# Fitting a nanobody to an alanine racemase domain

A tyrosine projects from a helix on the target, an alanine racemase C-terminal domain-containing protein from Bacteroidota, and faces the side of a nanobody. All structures and outcomes here come from computation, and none from experiment.

The target sequence: MLQRPSVIATVRIGYADGYPRQLGNGIGHMWLHGQTAPVVGNVCMDMTMLDVTDLPAVQPGDGVEVFGDHISIQQVASWCHTITYEIMTGISQRVKRVYVEAE

The starting nanobody: QVQLVESGGGLVQAGGSLRLSCAASGSSDSTNAMGWYRQAPGKERELVAAIDDGGNTRYADSVKGRFTISRDNAKNTVYLQMNSLKPEDTAVYYCNFLALVKRGGDYYIDEYWGKGTPVTVSS

Modelled complex:
């Protein structure tokens, strides 16, 4: 099976921040550069990896939307097979801003 | 500023029913969800039921099949229909309201609680 080279971005959010572990391995997506990027691999304690291969040149410091205007909290709840009440209770009172990490 | 007003509590015999209401005033168009908690004397507060603004629900195992949560989105009011009540359901019942709001470019979870409505189930 042929696969093209992958471009992976690391973001500093993990299950210690309330990002659900079940969103790993392509289930969850985040938003940057006008489109979604899937989560790849496991959601780690403090970081998550995105496959950004199909996105325009992603750079360290770029903002990433975990949920908000483009990825709804309803969508996050749906990926987790739960209700938004449970997602909201798992999050800090102020929702963390997330950025692409430098290598 | 959201204010929560609970009603419908009281004294009822085992096997009976009660319907609790919680009206949320001052709420916005933001994404929100509502729930009921209860706290019996000497025990920790526990989630009973929750419902989001899309009508999706979740129940504690101890109340499944007996309690039904519902909401009227136009009135921002949540109801808890409690059937087949047991003495173990005796508690103060609290309404909880969570909203996802955007302020200054950041998202926040605003949390509000009612003052509670007592429910006593006699044997």
């Amino acid at each position: 099976m042929l696969q093209r080279p992958s471009v992976i971005a690391t973001v500093r959010i993990g299950y210690a921040d309330g990002y659900p572990r079940q969103l790993g391995n392509g289930i969850g997506h985040m938003w940057l550069h006008g489109q979604t990027a899937p989560v790849v691999g496991n959601v780690c304690m403090d970081m998550t990896m995105l496959d950004v291969t199909d996105l325009p040149a992603v750079q360290p410091g770029d903002g990433v939307e975990v949920f908000g205007d483009h990825i709804s909290i309803q969508q996050v709840a749906s990926w987790c097979h739960t209700i938004t009440y449970e997602i909201m209770t798992g999050i800090s009172q102020r929702v963390k801003r997330v950025y692409v990490e430098a290598e | 500023q959201v204010q929560l007003v609970e009603s419908g509590g009281g004294l009822v015999q085992a096997g009976g029913s009660l319907r609790l209401s919680c009206a949320a005033s001052g709420s916005s168009d933001s994404t929100n969800a509502m729930g009921w908690y209860r706290q019996a004397p000497g025990k920790e507060r526990e989630l009973v039921a929750a419902i989001d603004d899309g009508g999706n629900t979740r129940y504690a195992d101890s109340v499944k099949g007996r309690f039904t949560i519902s909401r009227d989105n136009a009135k921002n009011t949540v109801y808890l229909q409690m059937n087949s009540l047991k003495p173990e359901d005796t508690a103060v019942y609290y309404c909880n309201f969570l909203a996802l709001v955007k302020r200054g470019g950041d998202y926040y979870i605003d949390e509000y609680w009612g003052k509670g409505t007592p429910v006593t189930v006699s044997s």

Both chains are numbered sequentially, without an antibody numbering scheme. That tyrosine is the target's Tyr85. Each round mutates the binder and compares it with the baseline, the best design so far.

## 1. N32V and L98K

The binder's Asn32, in CDR1, grazes the target's Met88, while Leu98, in CDR3, rests against Tyr85 and Met88. True or false: N32V with L98K changes predicted binding very little?

False; it deteriorates sharply, and no reliable pose emerges. Neither mutation can be blamed individually.

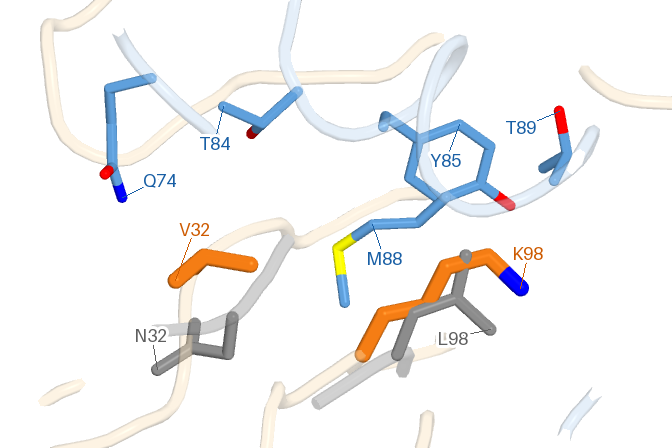
L98K and N32V near the target's Tyr85, Met88 and Thr89, with old side chains gray, new ones orange and target residues blue. Throughout, dashed lines are the polar contacts of just the one model drawn; some don't hold up in repeat predictions, and the text doesn't count them.

## 2. A33E

Ala33, in CDR1, lies against the target's Tyr85. Does A33E strengthen the predicted hold?

No, it gets far weaker, and the binder cannot be placed with confidence. A larger, charged side chain probably has neither room nor a partner beside the ring.

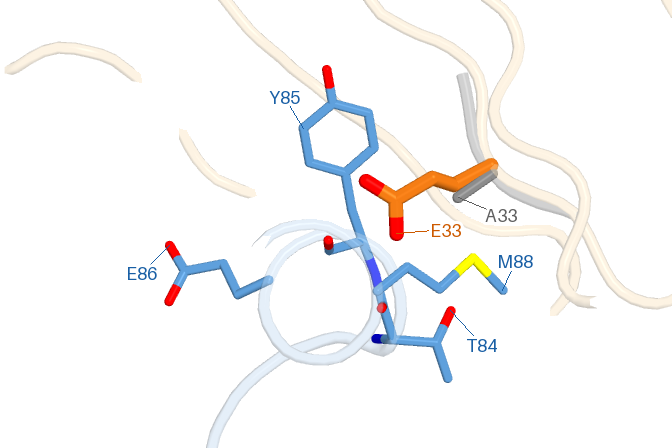
A33E laid onto the baseline pose, with the target's Thr84, Tyr85, Glu86 and Met88.

## 3. G35R

Gly35, in CDR1, just reaches the target's Tyr85. Could you say whether G35R improves predicted binding?

No, it declines steeply, with no trustworthy pose. Arginine likely crowds the space the tyrosine needs.

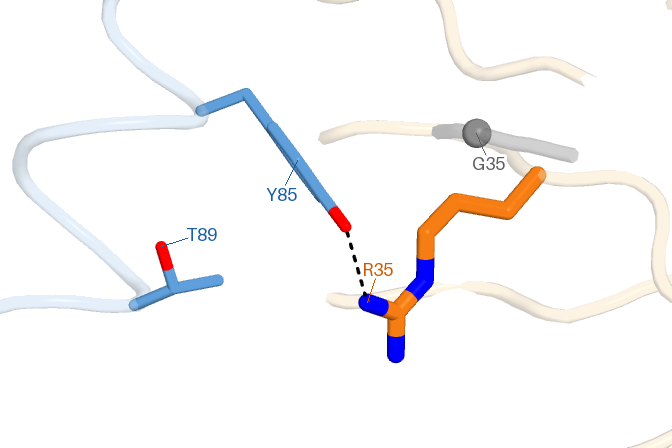
G35R beside the target's Tyr85 and Thr89.

## 4. D53G

Asp53, in CDR2, brushes the target's Gln74. Can you determine whether predicted binding rises after D53G?

No, it falls. Glycine makes no lasting contact, although the binder's Arg58 gains a hydrogen bond to the target's Thr82. So faint a lost contact explains little; the loop may become too flexible.

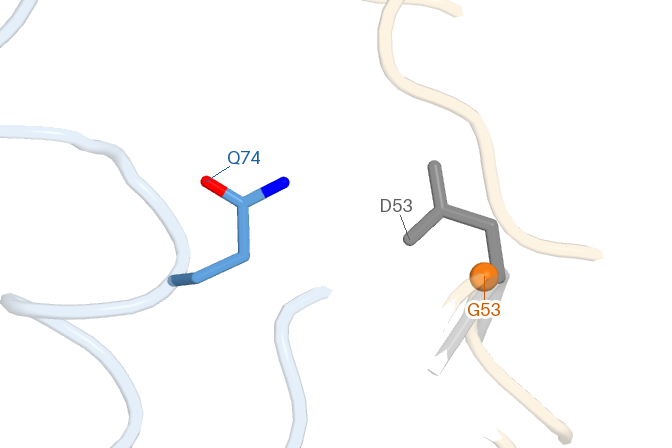
D53G near the target's Gln74.

## 5. N32F

N32F puts an aromatic ring where Asn32 grazes the target's Met88. True or false: predicted binding changes very little?

True, and the baseline stays. The ring finds no steady partner. Binder contacts with the target's Ile83 reshuffle, and hydrogen bonds to its Tyr85 and Thr84 disappear, with little net effect.

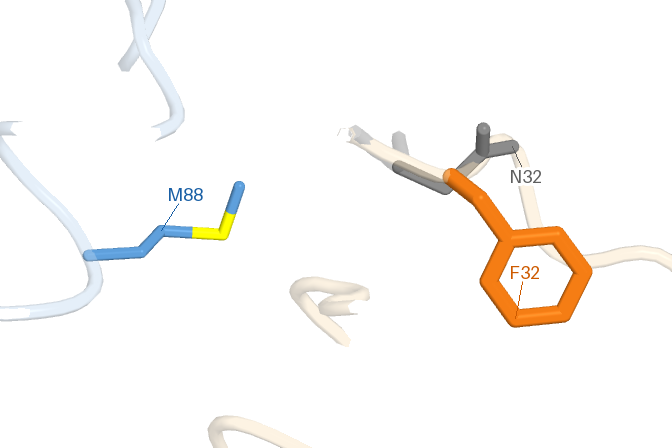
N32F near the target's Met88.

## 6. T31W and Y107M

Thr31, in CDR1, skims the target's Ile73, Gln74 and Met88. Tyr107, in CDR3, touches the target's Gly68, hydrogen-bonds to Asp69 and pairs backbones with Val95. Do T31W and Y107M strengthen the modelled grip?

No, it weakens. Tryptophan meets the target's Ile73, Gln74 and Thr84, hydrogen-bonding to the last, but methionine keeps only Gly68. The lost CDR3 bonds may outweigh the gains.

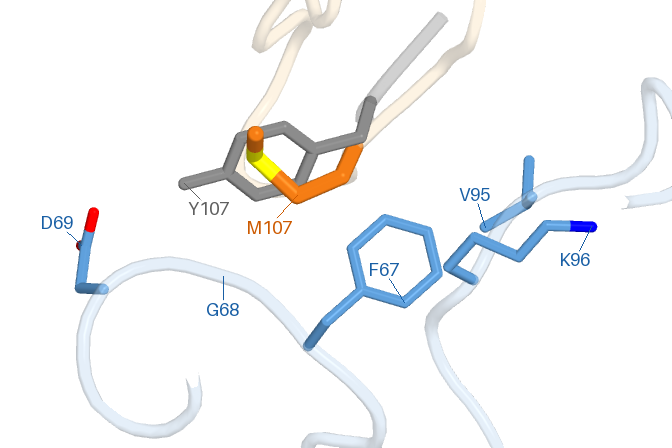
Y107M with the target's Gly68, Asp69 and Val95.

## 7. T31F and R58L

Thr31 makes only glancing contacts, while Arg58, in CDR2, forms a salt bridge with the target's Glu86. Would you expect T31F with R58L to improve predicted binding?

It declines. Phenylalanine reaches the target's Thr84 and Met88, and leucine its Ile83 and Glu86. The Glu86 bridge goes, as does one from the binder's Asp106 to the target's Arg94, but the cause remains unresolved.

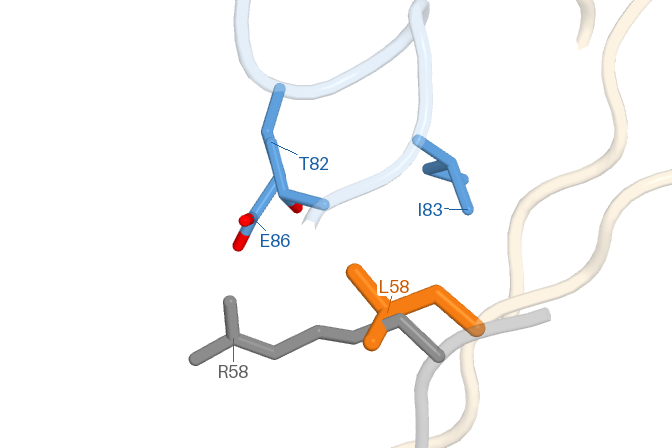
R58L with the target's Thr82, Ile83 and Glu86.

## 8. R58I and L98K

Arg58 pairs with the target's Glu86, and Leu98 leans on its Tyr85 and Met88. Does computed binding rise after R58I and L98K?

Yes, it rises, and both mutations enter the baseline. Isoleucine covers the target's Ile83 and Glu86, while lysine keeps leucine's partners and adds Thr89, plausibly through its long hydrocarbon stem. Credit cannot be divided, but the salt bridge is dispensable here, and L98K's presence in round 1 did not make it harmful in every setting.

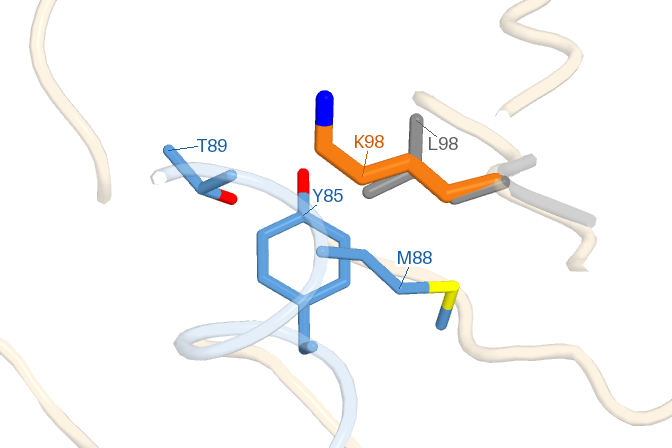
L98K with the target's Tyr85, Met88 and Thr89.

## 9. L100H and Y108I

In CDR3, Leu100 nestles against the target's Phe67 and Ile73, and Tyr108 lies along its Arg94. True or false: L100H with Y108I hardly alters predicted binding?

False; it deteriorates. Histidine keeps leucine's partners, but isoleucine leaves Arg94 and only grazes the target's Lys96. The binder's Tyr107 and Ile109 lose their backbone bonds to the target's Val95 and Gln93, a likely cost.

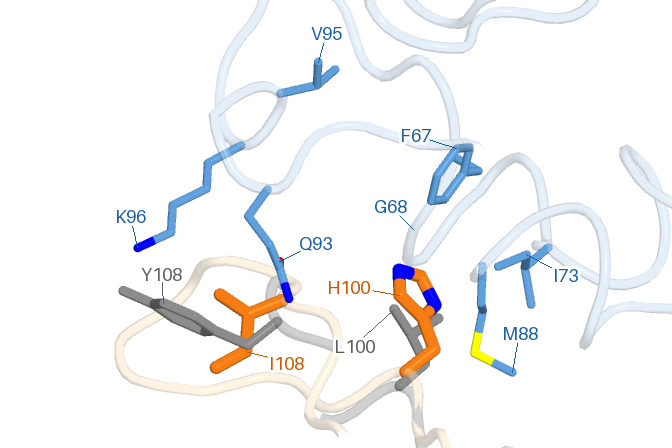
L100H and Y108I with the target's Phe67, Ile73, Gln93, Val95 and Lys96.

## 10. G35S and K102A

Gly35 borders the target's Tyr85, and Lys102, in CDR3, forms a salt bridge with its Asp69. Do G35S and K102A tighten the predicted hold?

No, it gets much weaker. Serine scarcely reaches the ring, alanine gives up the bridge, and the binder's Asn96 loses its hydrogen bond to Tyr85. Either mutation could be responsible.

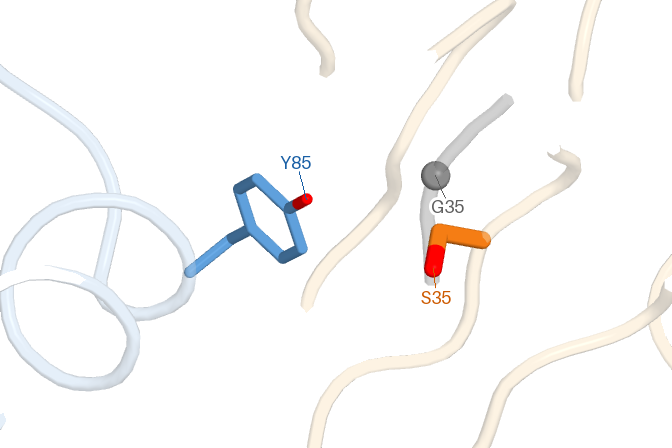
G35S beside the target's Tyr85.

## 11. Y108G

Y108G removes the ring lying along the target's Arg94. Could you tell whether this version has better predicted binding?

It has worse. Glycine makes no stable contact, and the backbone bonds to the target's Gln93 and Val95 vanish, as in round 9. The binder's tyrosine seems to hold its neighbors in position for that pairing.

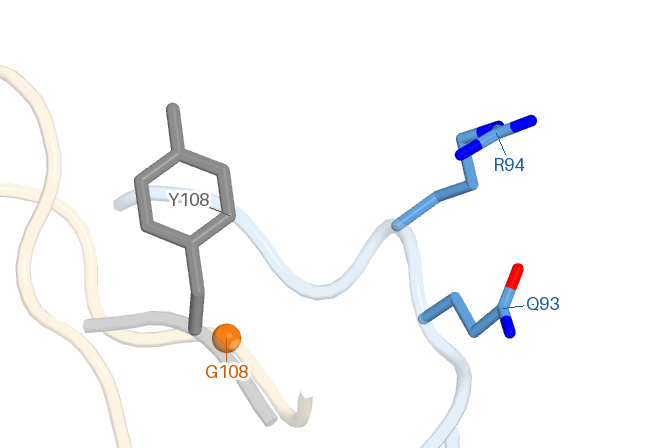
Y108G with the target's Gln93 and Arg94.

## 12. N56V and L100Q

Asn56, in CDR2, touches the target's Ile83, and Leu100 its Phe67 and Ile73. Can you work out whether modelled binding rises after N56V and L100Q?

No, it falls a long way, leaving no dependable pose. Polar glutamine may suit that greasy patch poorly, though valine could also contribute.

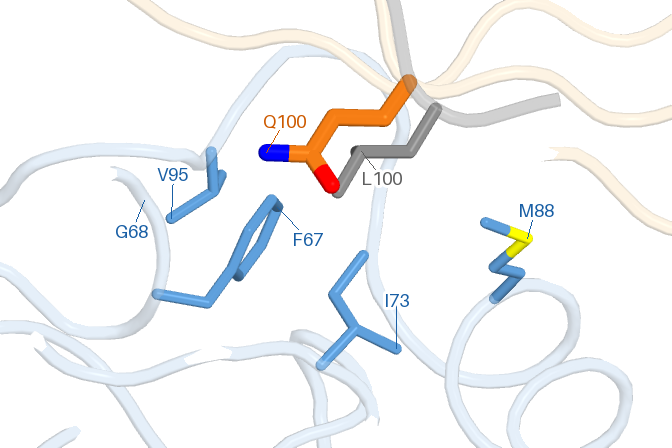
L100Q with the target's Phe67, Ile73 and Met88.

## 13. T57S and Y107P

Thr57, in CDR2, skims the target's Ile83, while Tyr107 engages its Gly68, Asp69 and Val95. True or false: T57S with Y107P leaves predicted binding nearly unchanged?

False; it deteriorates greatly. Serine behaves much like threonine, but proline touches only the target's Phe67, and the backbone bonds to Val95 and Gln93 are gone. Proline has no backbone NH to donate, making it the likelier cause.

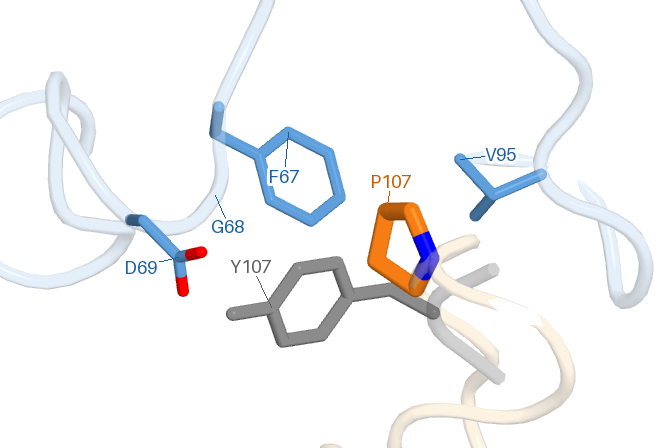
Y107P with the target's Phe67, Gly68, Asp69 and Val95.

## 14. Y107Q

Tyr107 hydrogen-bonds to the target's Asp69, touches Gly68 and pairs backbones with Val95. Does Y107Q strengthen the predicted hold?

Yes, and it joins the baseline. Glutamine preserves the Val95 pairing, lies against the target's Phe67 and hydrogen-bonds to that residue's backbone. The binder's Ile109 also reaches Val95. A slimmer polar side chain apparently lets this stretch settle more snugly.

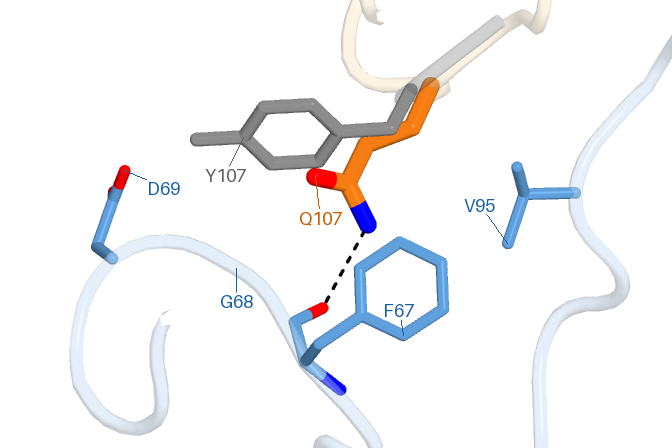
Y107Q with the target's Phe67, Gly68, Asp69 and Val95.

## 15. I109E

Ile109, in CDR3, sits among the target's Met88, Ile91 and Val95 and pairs backbones with Gln93. Would you say I109E improves predicted binding?

No, it declines drastically, with no credible pose. Burying a carboxylate among hydrophobic side chains is probably too costly.

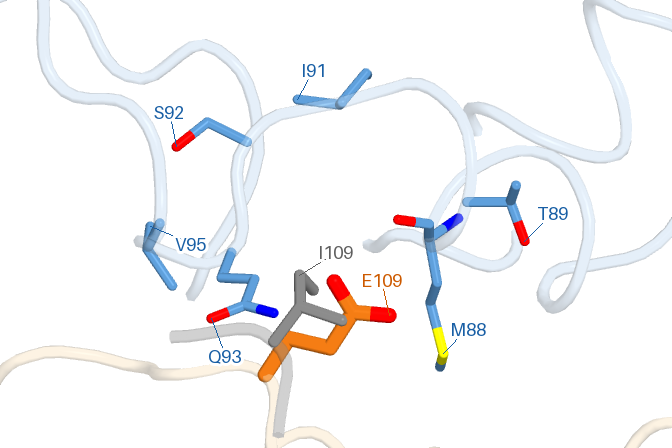
I109E with the target's Met88, Ile91, Gln93 and Val95.

## 16. I58L and I109W

Ile58 contacts the target's Ile83 and Glu86, and Ile109 occupies the hollow formed by its Met88, Ile91 and Val95. Does computed binding rise after I58L and I109W?

No, it plunges, and the pose becomes uncertain. Tryptophan may overfill the hollow, although leucine's share is unknown.

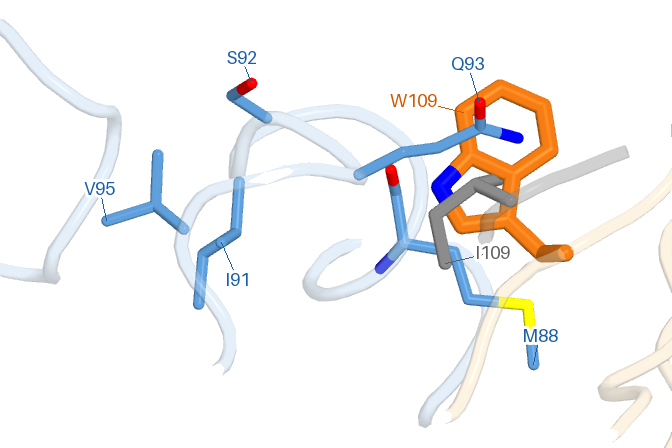
I109W with the target's Met88, Ile91, Gln93 and Val95.

## 17. N96M and Q107I

In CDR3, Asn96 hydrogen-bonds to the target's Tyr85, and Gln107 to the backbone of its Phe67. True or false: N96M with Q107I makes little predicted difference?

False; predicted binding deteriorates severely. Methionine touches Tyr85, and isoleucine retains the Phe67 contact and Val95 pairing, but both side-chain hydrogen bonds are lost. Extra contacts elsewhere with Tyr85 seemingly cannot compensate.

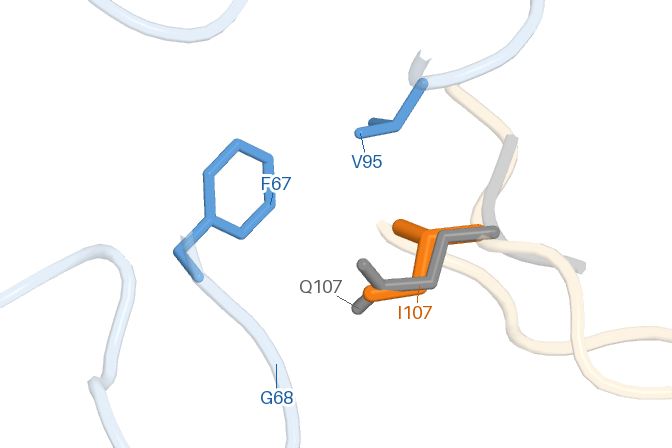
Q107I with the target's Phe67, Gly68 and Val95.

## 18. A33G and G35A

Ala33 presses on the target's Tyr85, which Gly35 only brushes. Do A33G and G35A strengthen the modelled hold?

Yes, and both are carried forward. Together they effectively move a methyl group: Ala35 now meets the ring while Gly33 recedes. The binder's framework Tyr37 switches from nonpolar contact to a hydrogen bond with Tyr85, suggesting a better seat for the ring.

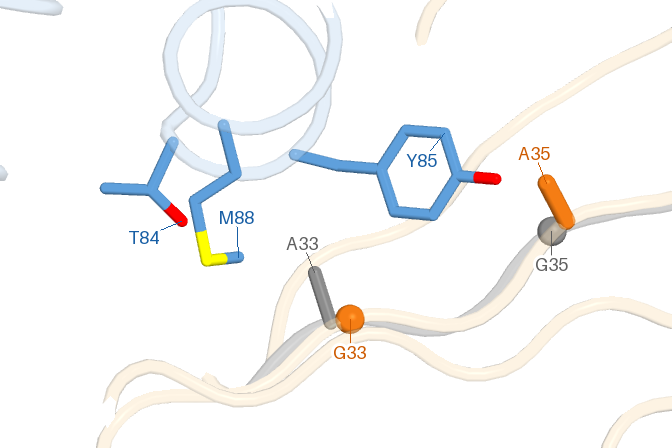
A33G and G35A with the target's Thr84, Tyr85 and Met88.

## 19. A50W and I109A

Ala50, in CDR2, flanks the target's Tyr85, and Ile109 contacts its Met88, Ile91 and Val95. Could you tell whether A50W with I109A improves predicted binding?

No, it declines heavily, with no convincing pose. Tryptophan may obstruct Tyr85, alanine may leave the hydrophobic hollow empty, or both.

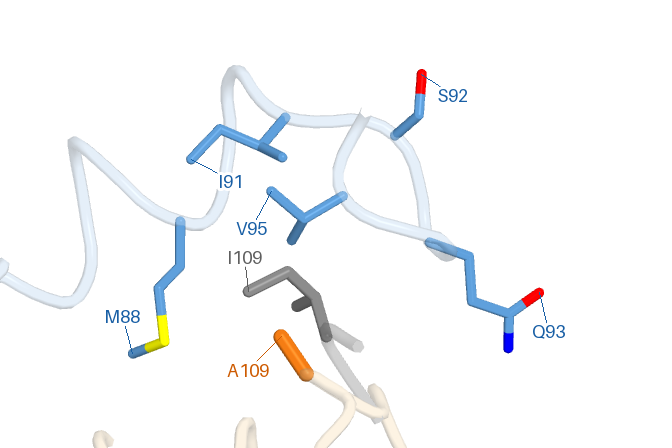
I109A laid onto the baseline pose, with the target's Met88, Ile91, Gln93 and Val95.

## What this target wants

The best design comes from round 18 and carries A33G, G35A, R58I, L98K and Y107Q. It has a confidently modelled interface and is predicted to bind far better than the start.

Its sequence: QVQLVESGGGLVQAGGSLRLSCAASGSSDSTNGMAWYRQAPGKERELVAAIDDGGNTIYADSVKGRFTISRDNAKNTVYLQMNSLKPEDTAVYYCNFKALVKRGGDQYIDEYWGKGTPVTVSS

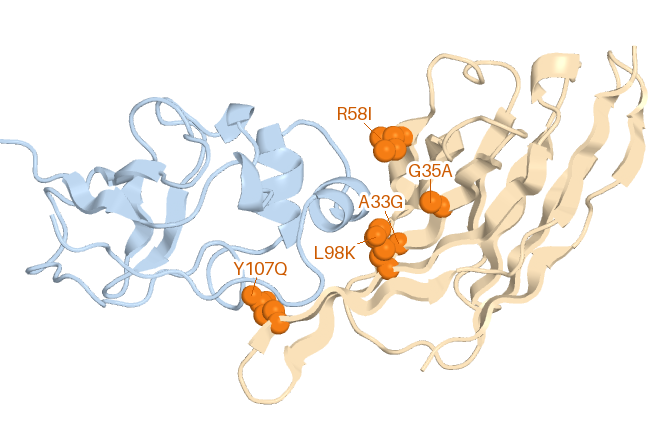
The final complex, with the target pale blue, the binder pale orange and side chains that differ from the start as orange spheres.

Around the target's Tyr85, the predictions favor small binder residues at 33, 35 and 50, with Tyr37 and Asn96 supplying hydrogen bonds. Ile58 against the target's Ile83 and Glu86 is favored together with Lys98 along its Tyr85, Met88 and Thr89.

Further along CDR3, they favor glutamine at 107 to bond with the target's Phe67 backbone, tyrosine at 108 against its Arg94, and medium-sized hydrophobic side chains at 100 and 109. The best design also keeps salt bridges from Lys102 to the target's Asp69 and from Asp106 to its Arg94 and Arg97, though neither residue is tested alone.

The predictions argue against large charged residues at 33 or 35, a negative charge at 109, and mutations that break CDR3's backbone pairing with the target's Gln93 and Val95.